Substitutions in a minibinder against a YlxR family protein

The target is a YlxR family protein from Chloroflexota, or possibly one domain of it.

Target sequence: MARRGSGRVKHIPQRMCIACRESADKRSLVRIVRTDAGVQVDPSGKMPGRGAYLHARQECWTRALEINAIPRALRTQLTPADRQRLEAYAEQLAEQARTN

Starting binder sequence: SEEEKLKKLKEKAIKLGEELVKLSKNSPKEIRKWIRDVRDDFKEATSIFALINSVDMAINAAQHQVNEAENKELKEKFKKILKKLKEILDELEQ

Predicted structure:
């Protein structure tokens, strides 16, 4: 007989950041998604399309772009527009960290 | 064992992925590609954590198909798949 509370629904889903390959609480990660309009940042986590996760910190985004982790994870190539969009988001994360 | 848990749940996930592909044949091209990727991810998973990630993505895809279903019968078929995927995820995360 399963014990109440110990084998149930207490787990926060864990996902892997594609840059550093460390697991984290899914809620602490930012989803990116492959769409007809290119690779998008998906804060809601509900945009349709193949997704991947990155930590909400610039270092992981910069690394993912440097090692081409994003094309592999999303099974697509990044356009210059995609790259610019991802870089802009990474800078936004850096700005947020400085205003902590 | 972890190996038996992975094998059992992976087999269940693959069957659901194949059904998703079958039921999605009239969906837009990019949606069909996404659904095939989901099915293939199940086949390629070699660890509990990899399967968790794949099933989570499949839940997103199944939910999308529920929302976009052309008729009630198709919507109910996608809802059944969604429910089973959520059950698999719960077992994986125990």
């Amino acid at each position: 007989m399963a014990r109440r509370g110990s084998g149930r629904v207490k787990h926060i889903p864990q996902r892997m950041c594609i840059a550093c390959r460390e697991s984290a609480d899914k809620r602490s990660l930012v989803r990116i998604v492959r769409t007809d309009a290119g690779v998008q940042v998906d804060p809601s986590g509900k945009m349709p399309g193949r997704g991947a996760y990155l930590h909400a910190r610039q270092e992981c985004w910069t690394r993912a772009l440097e090692i081409n982790a994003i094309p592999r994870a999303l099974r697509t190539q990044l356009t210059p527009a995609d790259r610019q969009r991802l870089e802009a988001y990474a800078e936004q994360l850096a700005e947020q960290a400085r205003t902590n | 064992s972890e190996e038996e848990k992975l094998k059992k749940l992976k087999e269940k996930a693959i069957k659901l992925g194949e059904e998703l592909v079958k039921l999605s044949k009239n969906s837009p091209k990019e949606i069909r590609k996404w659904i095939r990727d989901v099915r293939d991810d199940f086949k390629e998973a070699t660890s509990i954590f990899a399967l968790i990630n794949s099933v989570d993505m499949a839940i997103n895809a199944a939910q999308h198909q529920v929302n976009e279903a052309e008729n009630k019968e198709l919507k109910e078929k996608f809802k059944k798949i969604l429910k089973k995927l959520k059950e698999i995820l719960d077992e994986l995360e125990q």

Every structure and binding outcome here comes from computation rather than measurement.

Problem: The starting binder is the first template. Is Asp41Thr, in its second helix, a neutral change as far as binding goes?

Solution: No, it is predicted to be highly detrimental. The binder's Asp41 forms salt bridges with Arg50 and Arg75, both in target loops. With threonine, the complex cannot be modelled reliably, probably because an uncharged side chain cannot replace those bridges.

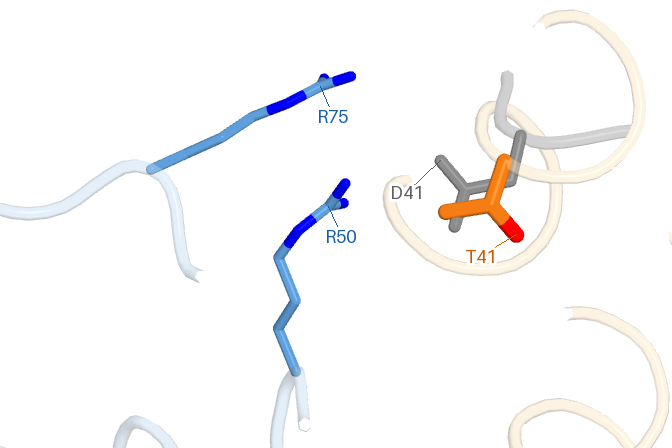
Asp41Thr near the target's Arg50 and Arg75, with the old side chain in gray, the new one in orange and target residues in blue. In every panel, a dashed line is a polar contact in that particular model; the description keeps to bonds found in a majority of the models.

Problem: True or false: Asp41Gln strengthens binding to the target.

Solution: False; predicted binding gets weaker. Gln41 rests against the target's Arg50 but has no charge to pair with it or Arg75. The binder's Asp37 also loses its salt bridge to Arg75, and its Glu30 leaves the target's Asp36. A new contact between the binder's Leu89 and the target's Arg15 apparently does not compensate.

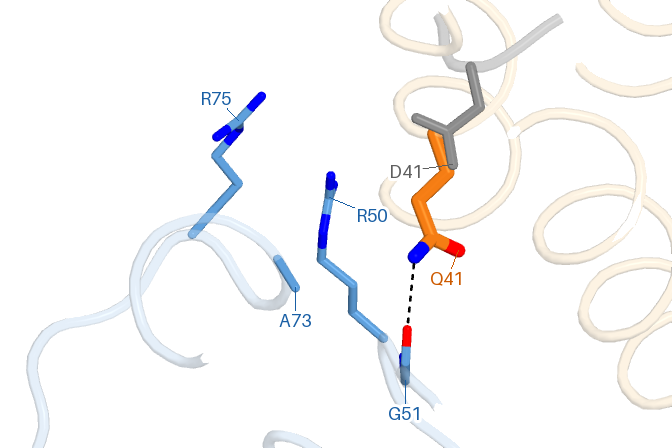
Asp41Gln with the target's Arg50, Gly51, Ala73 and Arg75.

Problem: Is the interaction with the target likely to be reinforced by Glu30Ser, in the second helix?

Solution: No, it is predicted to stay about as it is. The binder's Glu30 lies against the target's Asp36, bringing like charges together, whereas Ser30 makes a hydrogen bond to it. That seems a more comfortable pairing, but it brings no clear gain, and the template keeps Glu30.

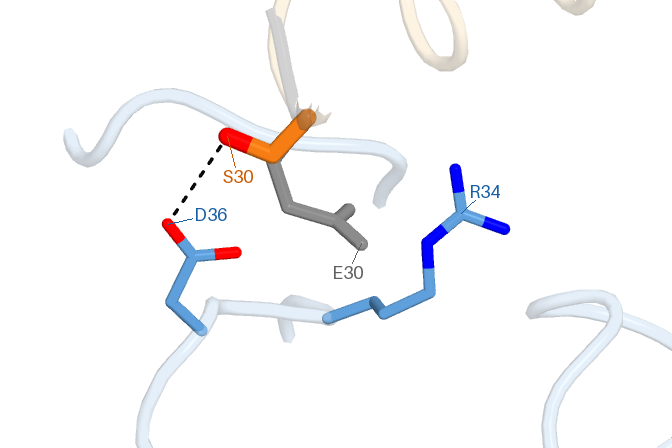
Glu30Ser with the target's Arg34 and Asp36.

Problem: If we swap in Asn60Asp, in the third helix, does the binder hold onto the target any differently?

Solution: Yes, it is predicted to hold on better, and Asp60 enters the template. Asn60 only grazes the target's Arg31 and Gly45, and Asp60 has no consistent partner. Meanwhile, the binder's Asp37 trades its salt bridge with the target's Arg75 for simple packing. These contacts do not explain the gain, although added negative charge may suit such an arginine-rich surface.

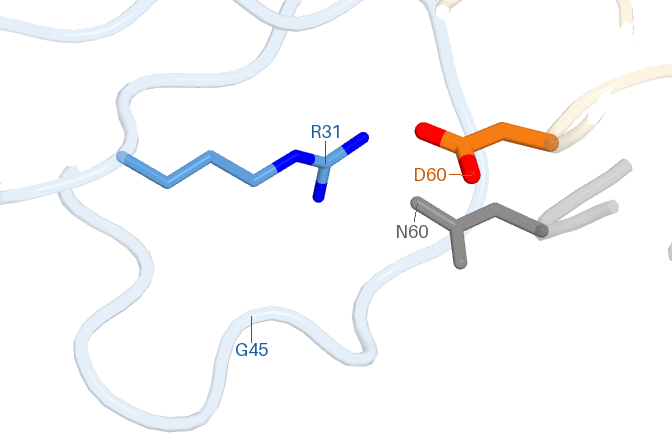
Asn60Asp with the target's Arg31 and Gly45.

Problem: What is the net effect on binding when the template takes Glu30Pro?

Solution: A net loss is predicted. In the current template, Glu30 forms a salt bridge with the target's Arg34, while Pro30 merely leans on the target's Asp36. Since serine was tolerated earlier, losing the charge is unlikely to be the whole reason. Proline restricts the backbone and lacks an amide hydrogen, so it may disturb this part of the helix.

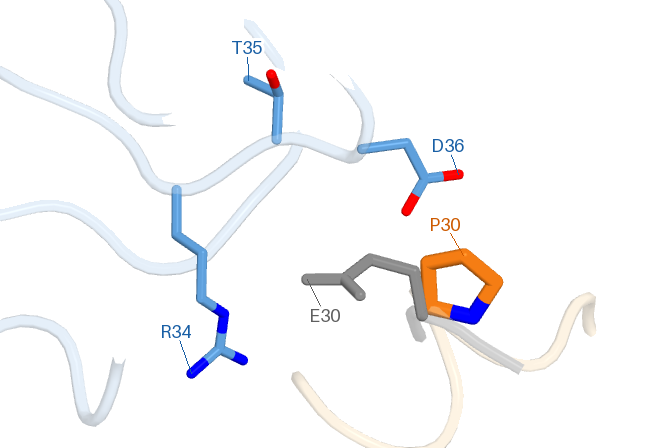
Glu30Pro with the target's Arg34, Thr35 and Asp36.

Problem: Can you tell how binding shifts, if at all, with Asp37Tyr in the second helix?

Solution: Predicted binding shifts sharply downward. The binder's Asp37 forms a salt bridge with Arg34, on a target strand, and packs against the target's Arg50 and Arg75. The tyrosine variant has no dependable bound structure. A small acid plausibly suits this cluster of positive charges much better than a large neutral ring.

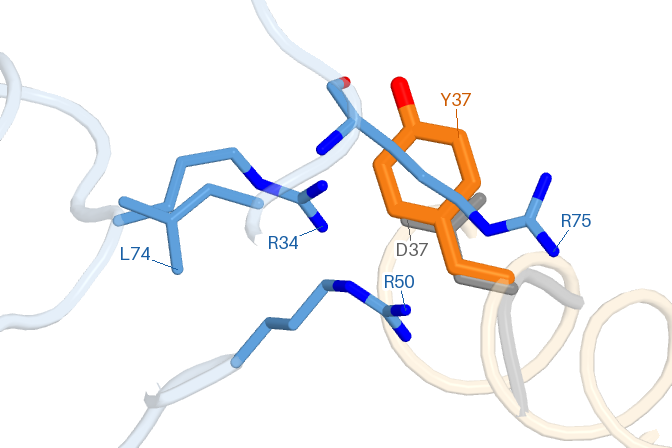
Asp37Tyr, laid onto the earlier design's pose, with the target's Arg34, Arg50, Leu74 and Arg75.

Problem: Is Asp37Trp a neutral change for binding?

Solution: No, it is computed to be very detrimental, and again the binder's placement is uncertain. Tryptophan can stack against arginine in other settings, but here that seems no replacement for the salt bridge from the binder's Asp37 to the target's Arg34.

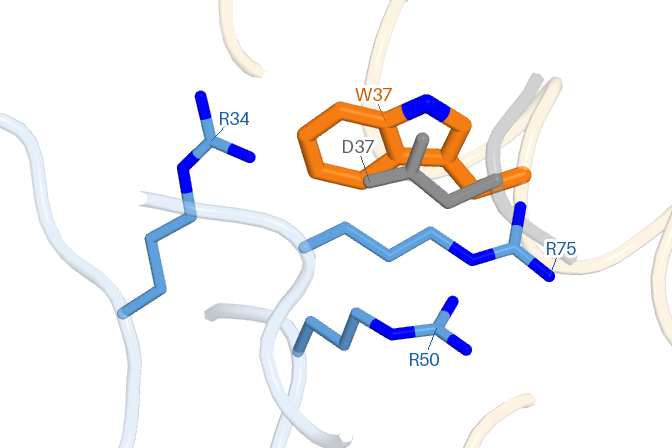
Asp37Trp with the target's Arg34, Arg50 and Arg75.

Problem: True or false: Met57Trp, in the third helix, strengthens binding.

Solution: False; predicted binding gets much weaker. Both Met57 and Trp57 pack against the target's Arg50, and the binder's Asp60 even gains a salt bridge to the target's Lys26. The contacts therefore do not account for the loss. One possibility is that a rigid, bulky ring fits less well than flexible methionine.

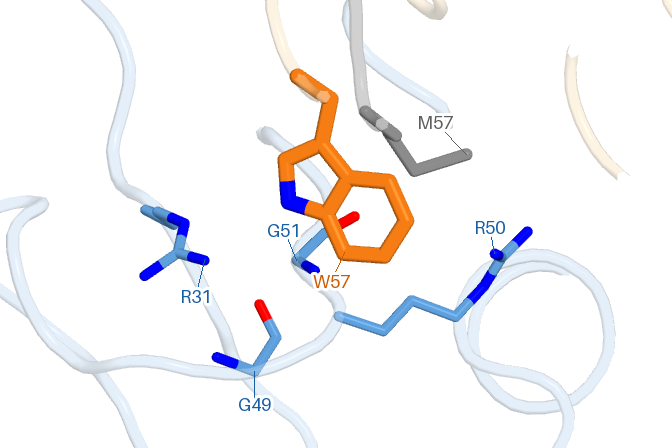
Met57Trp with the target's Arg31, Gly49, Arg50 and Gly51.

Problem: Is Asp37Val likely to reinforce the interaction?

Solution: No, it is predicted to undermine it severely, leaving no trustworthy model of the complex. Valine is close to aspartate in size, so bulk alone is unlikely to explain the losses at this position. Like the aromatic rings, it offers no negative charge to the target's Arg34, Arg50 and Arg75.

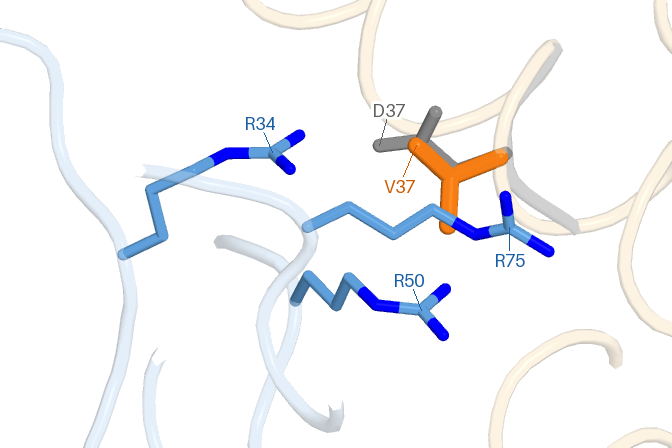
Asp37Val, laid onto the earlier design's pose, with the target's Arg34, Arg50 and Arg75.

Problem: With Asp41Trp swapped in, does the binder hold onto the target any differently?

Solution: Yes, it is predicted to lose much of its hold, and no reliable binding arrangement emerges. Tryptophan cannot reproduce the salt bridges from Asp41 to the target's Arg50 and Arg75. Threonine and glutamine share that limitation, which points to the missing charge as the common cause.

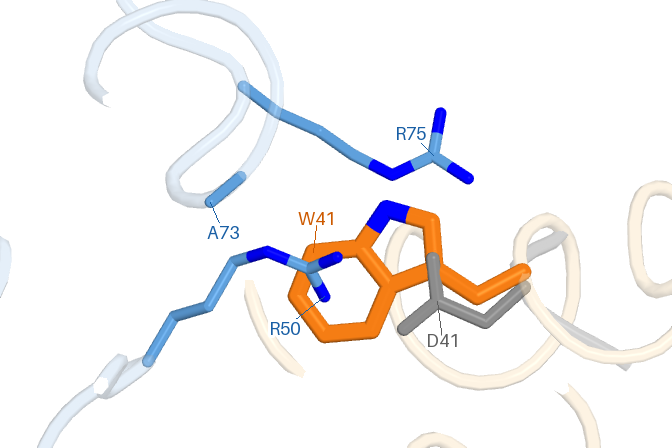
Asp41Trp, laid onto the earlier design's pose, with the target's Arg50, Ala73 and Arg75.

Problem: What is the net effect on binding of Glu44Lys, further along the second helix?

Solution: Essentially no net effect is predicted, and the template keeps Glu44. The substitution replaces a salt bridge to the target's Arg75 with a positive charge close to that arginine. However, the binder's Asp37 moves from packing on Arg75 to bridging with it, and its Asp56 gains a salt bridge to the target's Lys26. These adjustments may offset the loss.

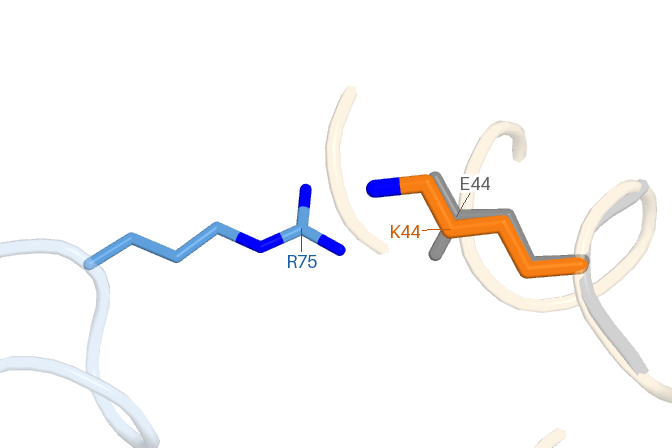
Glu44Lys with the target's Arg75, the old binder laid onto the new pose.

Problem: How does binding shift, if at all, with Asp37Leu?

Solution: It drops steeply in the prediction, and the binder cannot be placed with confidence. Leucine favors helices and branches at the same point as aspartate, but its tip is nonpolar. The likely cost is again the loss of an acid among the target's arginines, including the bridge to Arg34.

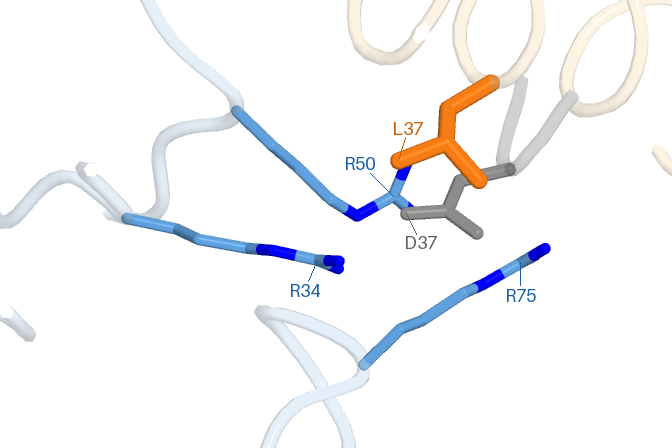
Asp37Leu with the target's Arg34, Arg50 and Arg75.

Problem: Is Asp41Gln a neutral change now that the template carries Asp60?

Solution: No, it is predicted to be strongly detrimental. Gln41 gives up the salt bridges to the target's Arg50 and Arg75, instead packing on Arg50 and hydrogen bonding to the backbone of Gly51, and the binder shifts position. The binder's Lys33 and Glu44 gain salt bridges to the target's Asp36 and Arg50, respectively, and its Asn53 hydrogen bonds to the backbone of the target's Met16. However, the binder's Lys33, Trp34 and Asp37 stop packing on Arg34, Arg50 and Arg75, respectively. The new contacts seem a poor exchange for the original arrangement.

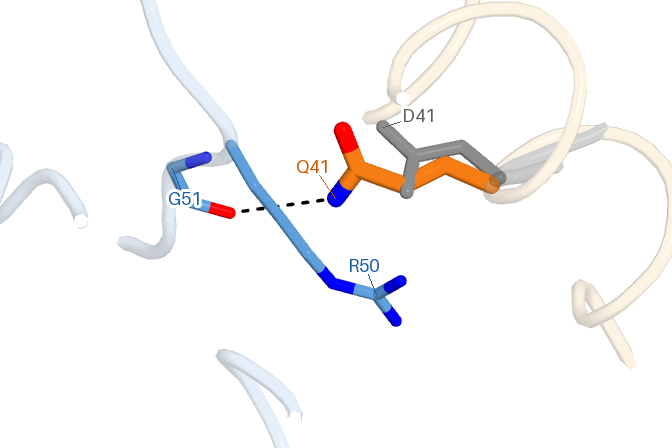
Asp41Gln with the target's Arg50 and Gly51, the old binder laid onto the new pose.

Problem: True or false: Lys33Asp, in the second helix, strengthens binding.

Solution: False; binding is expected to weaken. The binder's Lys33 packs against the target's Arg34 despite their like charges. The shorter Asp33 hardly reaches that arginine and forms no salt bridge, although the binder's Glu30 gains a hydrogen bond to the backbone of the target's Asp36. Lysine's long chain may contribute more through packing than its charge costs.

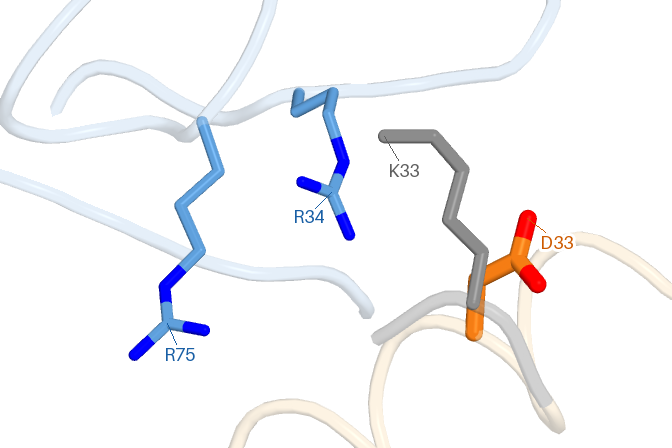
Lys33Asp with the target's Arg34 and Arg75.

Problem: Is the interaction likely to be reinforced by Phe49Tyr, in the third helix?

Solution: Yes, it is predicted to be reinforced, and Tyr49 joins the template. Phe49 packs on Met16, in a target strand, whereas Tyr49 makes no persistent contact in this model. Elsewhere, the binder's Glu30 comes to rest on the target's Thr35. Tyrosine keeps the ring and adds a hydroxyl capable of hydrogen bonding, but these contacts leave the gain unexplained.

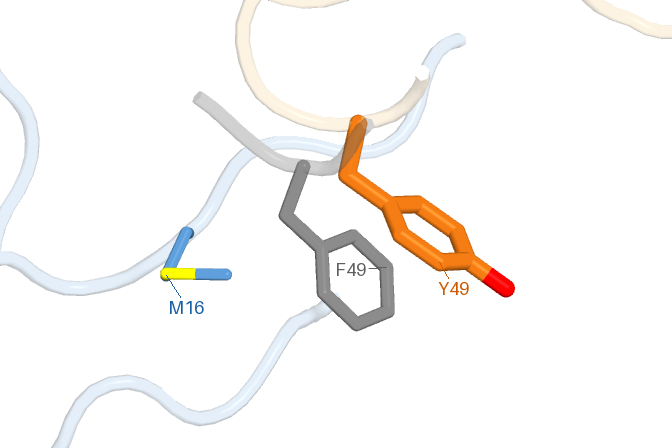
Phe49Tyr with the target's Met16.

Problem: If we swap in Asp37Asn, does the binder's hold change?

Solution: Yes, its predicted hold is far weaker, with no well-defined complex. Asparagine has nearly the shape of aspartate and remains polar, but it cannot form the salt bridge to the target's Arg34. This is the clearest sign that binder position 37 depends on the charge itself.

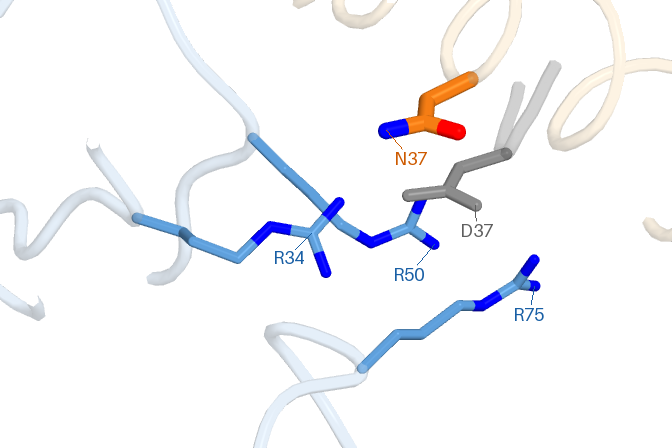
Asp37Asn with the target's Arg34, Arg50 and Arg75.

Problem: What is the net effect on binding when the template takes Trp34His, in the second helix?

Solution: A large net loss is predicted. The binder's Trp34 lies across the target loop formed by Pro48, Gly49 and Arg50. His34 still packs on Gly49 and Arg50 and hydrogen bonds to the Gly49 backbone, but it no longer touches Pro48. Broad coverage by a large, mostly nonpolar ring appears to matter more than that hydrogen bond.

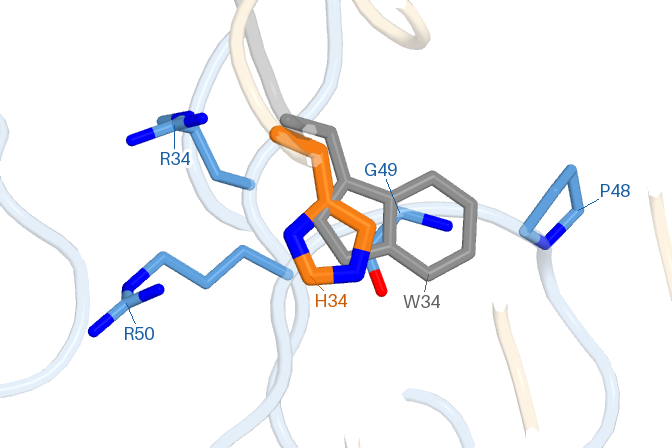
Trp34His with the target's Arg34, Pro48, Gly49 and Arg50.

Problem: Can you say how binding shifts, if at all, with Glu93Arg in the fourth helix?

Solution: Predicted binding shifts upward, and Arg93 is carried forward. Glu93 has no steady partner in the template, and Arg93 only brushes the target's Gln14. Larger changes occur in the binder's third helix: Tyr49 hydrogen bonds to the backbone of the target's Arg21, and Asp60 gains a salt bridge to the target's Lys26 and a hydrogen bond to its Tyr53. The binder's Glu30 loses its contacts with the target's Arg34 and Thr35. The benefit may thus be indirect, arising from better seating of the third helix.

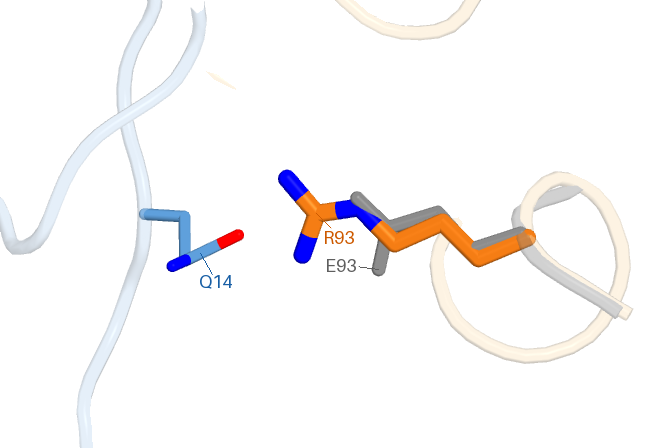
Glu93Arg with the target's Gln14, the old binder laid onto the new pose.

Problem: Is Asp37Gln a neutral change as far as binding goes?

Solution: No, it is predicted to be very detrimental. Gln37 makes only glancing contact with the target's Arg34 and Arg50, giving up the salt bridge to Arg34 and the packing on Arg75. The binder's Tyr49 also loses its hydrogen bond to the target's Arg21 backbone. As with asparagine, a neutral amide seems unable to stand in for the acid.

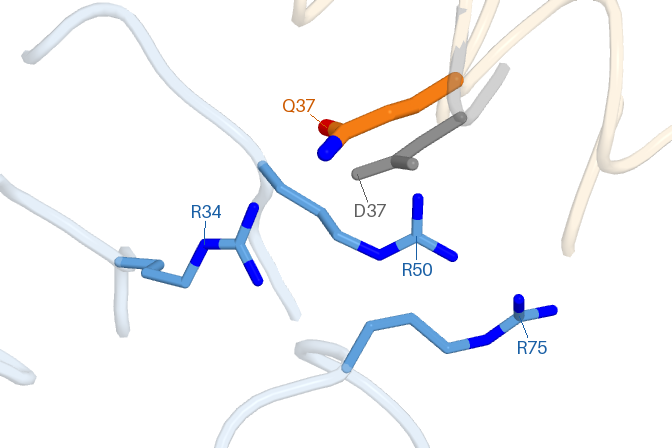
Asp37Gln with the target's Arg34, Arg50 and Arg75.

The best design overall combines Asn60Asp, Phe49Tyr and Glu93Arg. It is predicted to bind far better than the starting binder, and its interface is modelled with confidence.

Final binder sequence: SEEEKLKKLKEKAIKLGEELVKLSKNSPKEIRKWIRDVRDDFKEATSIYALINSVDMAIDAAQHQVNEAENKELKEKFKKILKKLKEILDELRQ

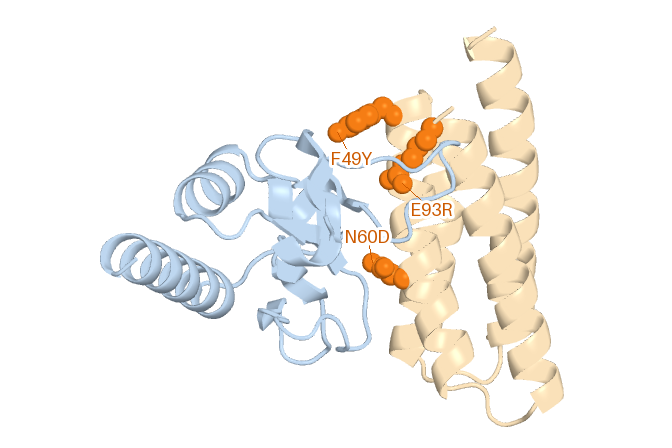
The whole final complex, with the target in pale blue, the binder in pale orange and side chains that differ from the start as orange spheres.

The predictions favor a binder whose second helix presents aspartates at positions 37 and 41 to the target's Arg34, Arg50 and Arg75. Every uncharged replacement tried at either position lowers predicted binding, usually by a lot. Beside them, position 34 favors tryptophan's broad ring over the target's loop from Pro48 to Arg50, and position 33 favors lysine's reach over a short acid. Positions 30 and 44 are more forgiving, accepting serine and lysine, respectively.

On the binder's third helix, the predictions favor Tyr49 and Asp60. In the final model, Tyr49 packs on the target's Met16 and hydrogen bonds to its Arg21 backbone, while Asp60 bridges to its Arg15 and Lys26 and hydrogen bonds to its Tyr53. The binder's Asn53, Asp56, Met57 and His64 complete this face, touching the target's Met16, Arg15, Tyr53 and Pro48, respectively, though of these only Met57 is tested. Arg93 is favored in the fourth helix despite little direct contact.

Above all, the predictions argue against removing the charge at binder position 37 or 41. They also disfavor shrinking Trp34 to histidine, enlarging Met57 to tryptophan, putting proline at position 30, and assuming that an acid will help wherever a target arginine is near.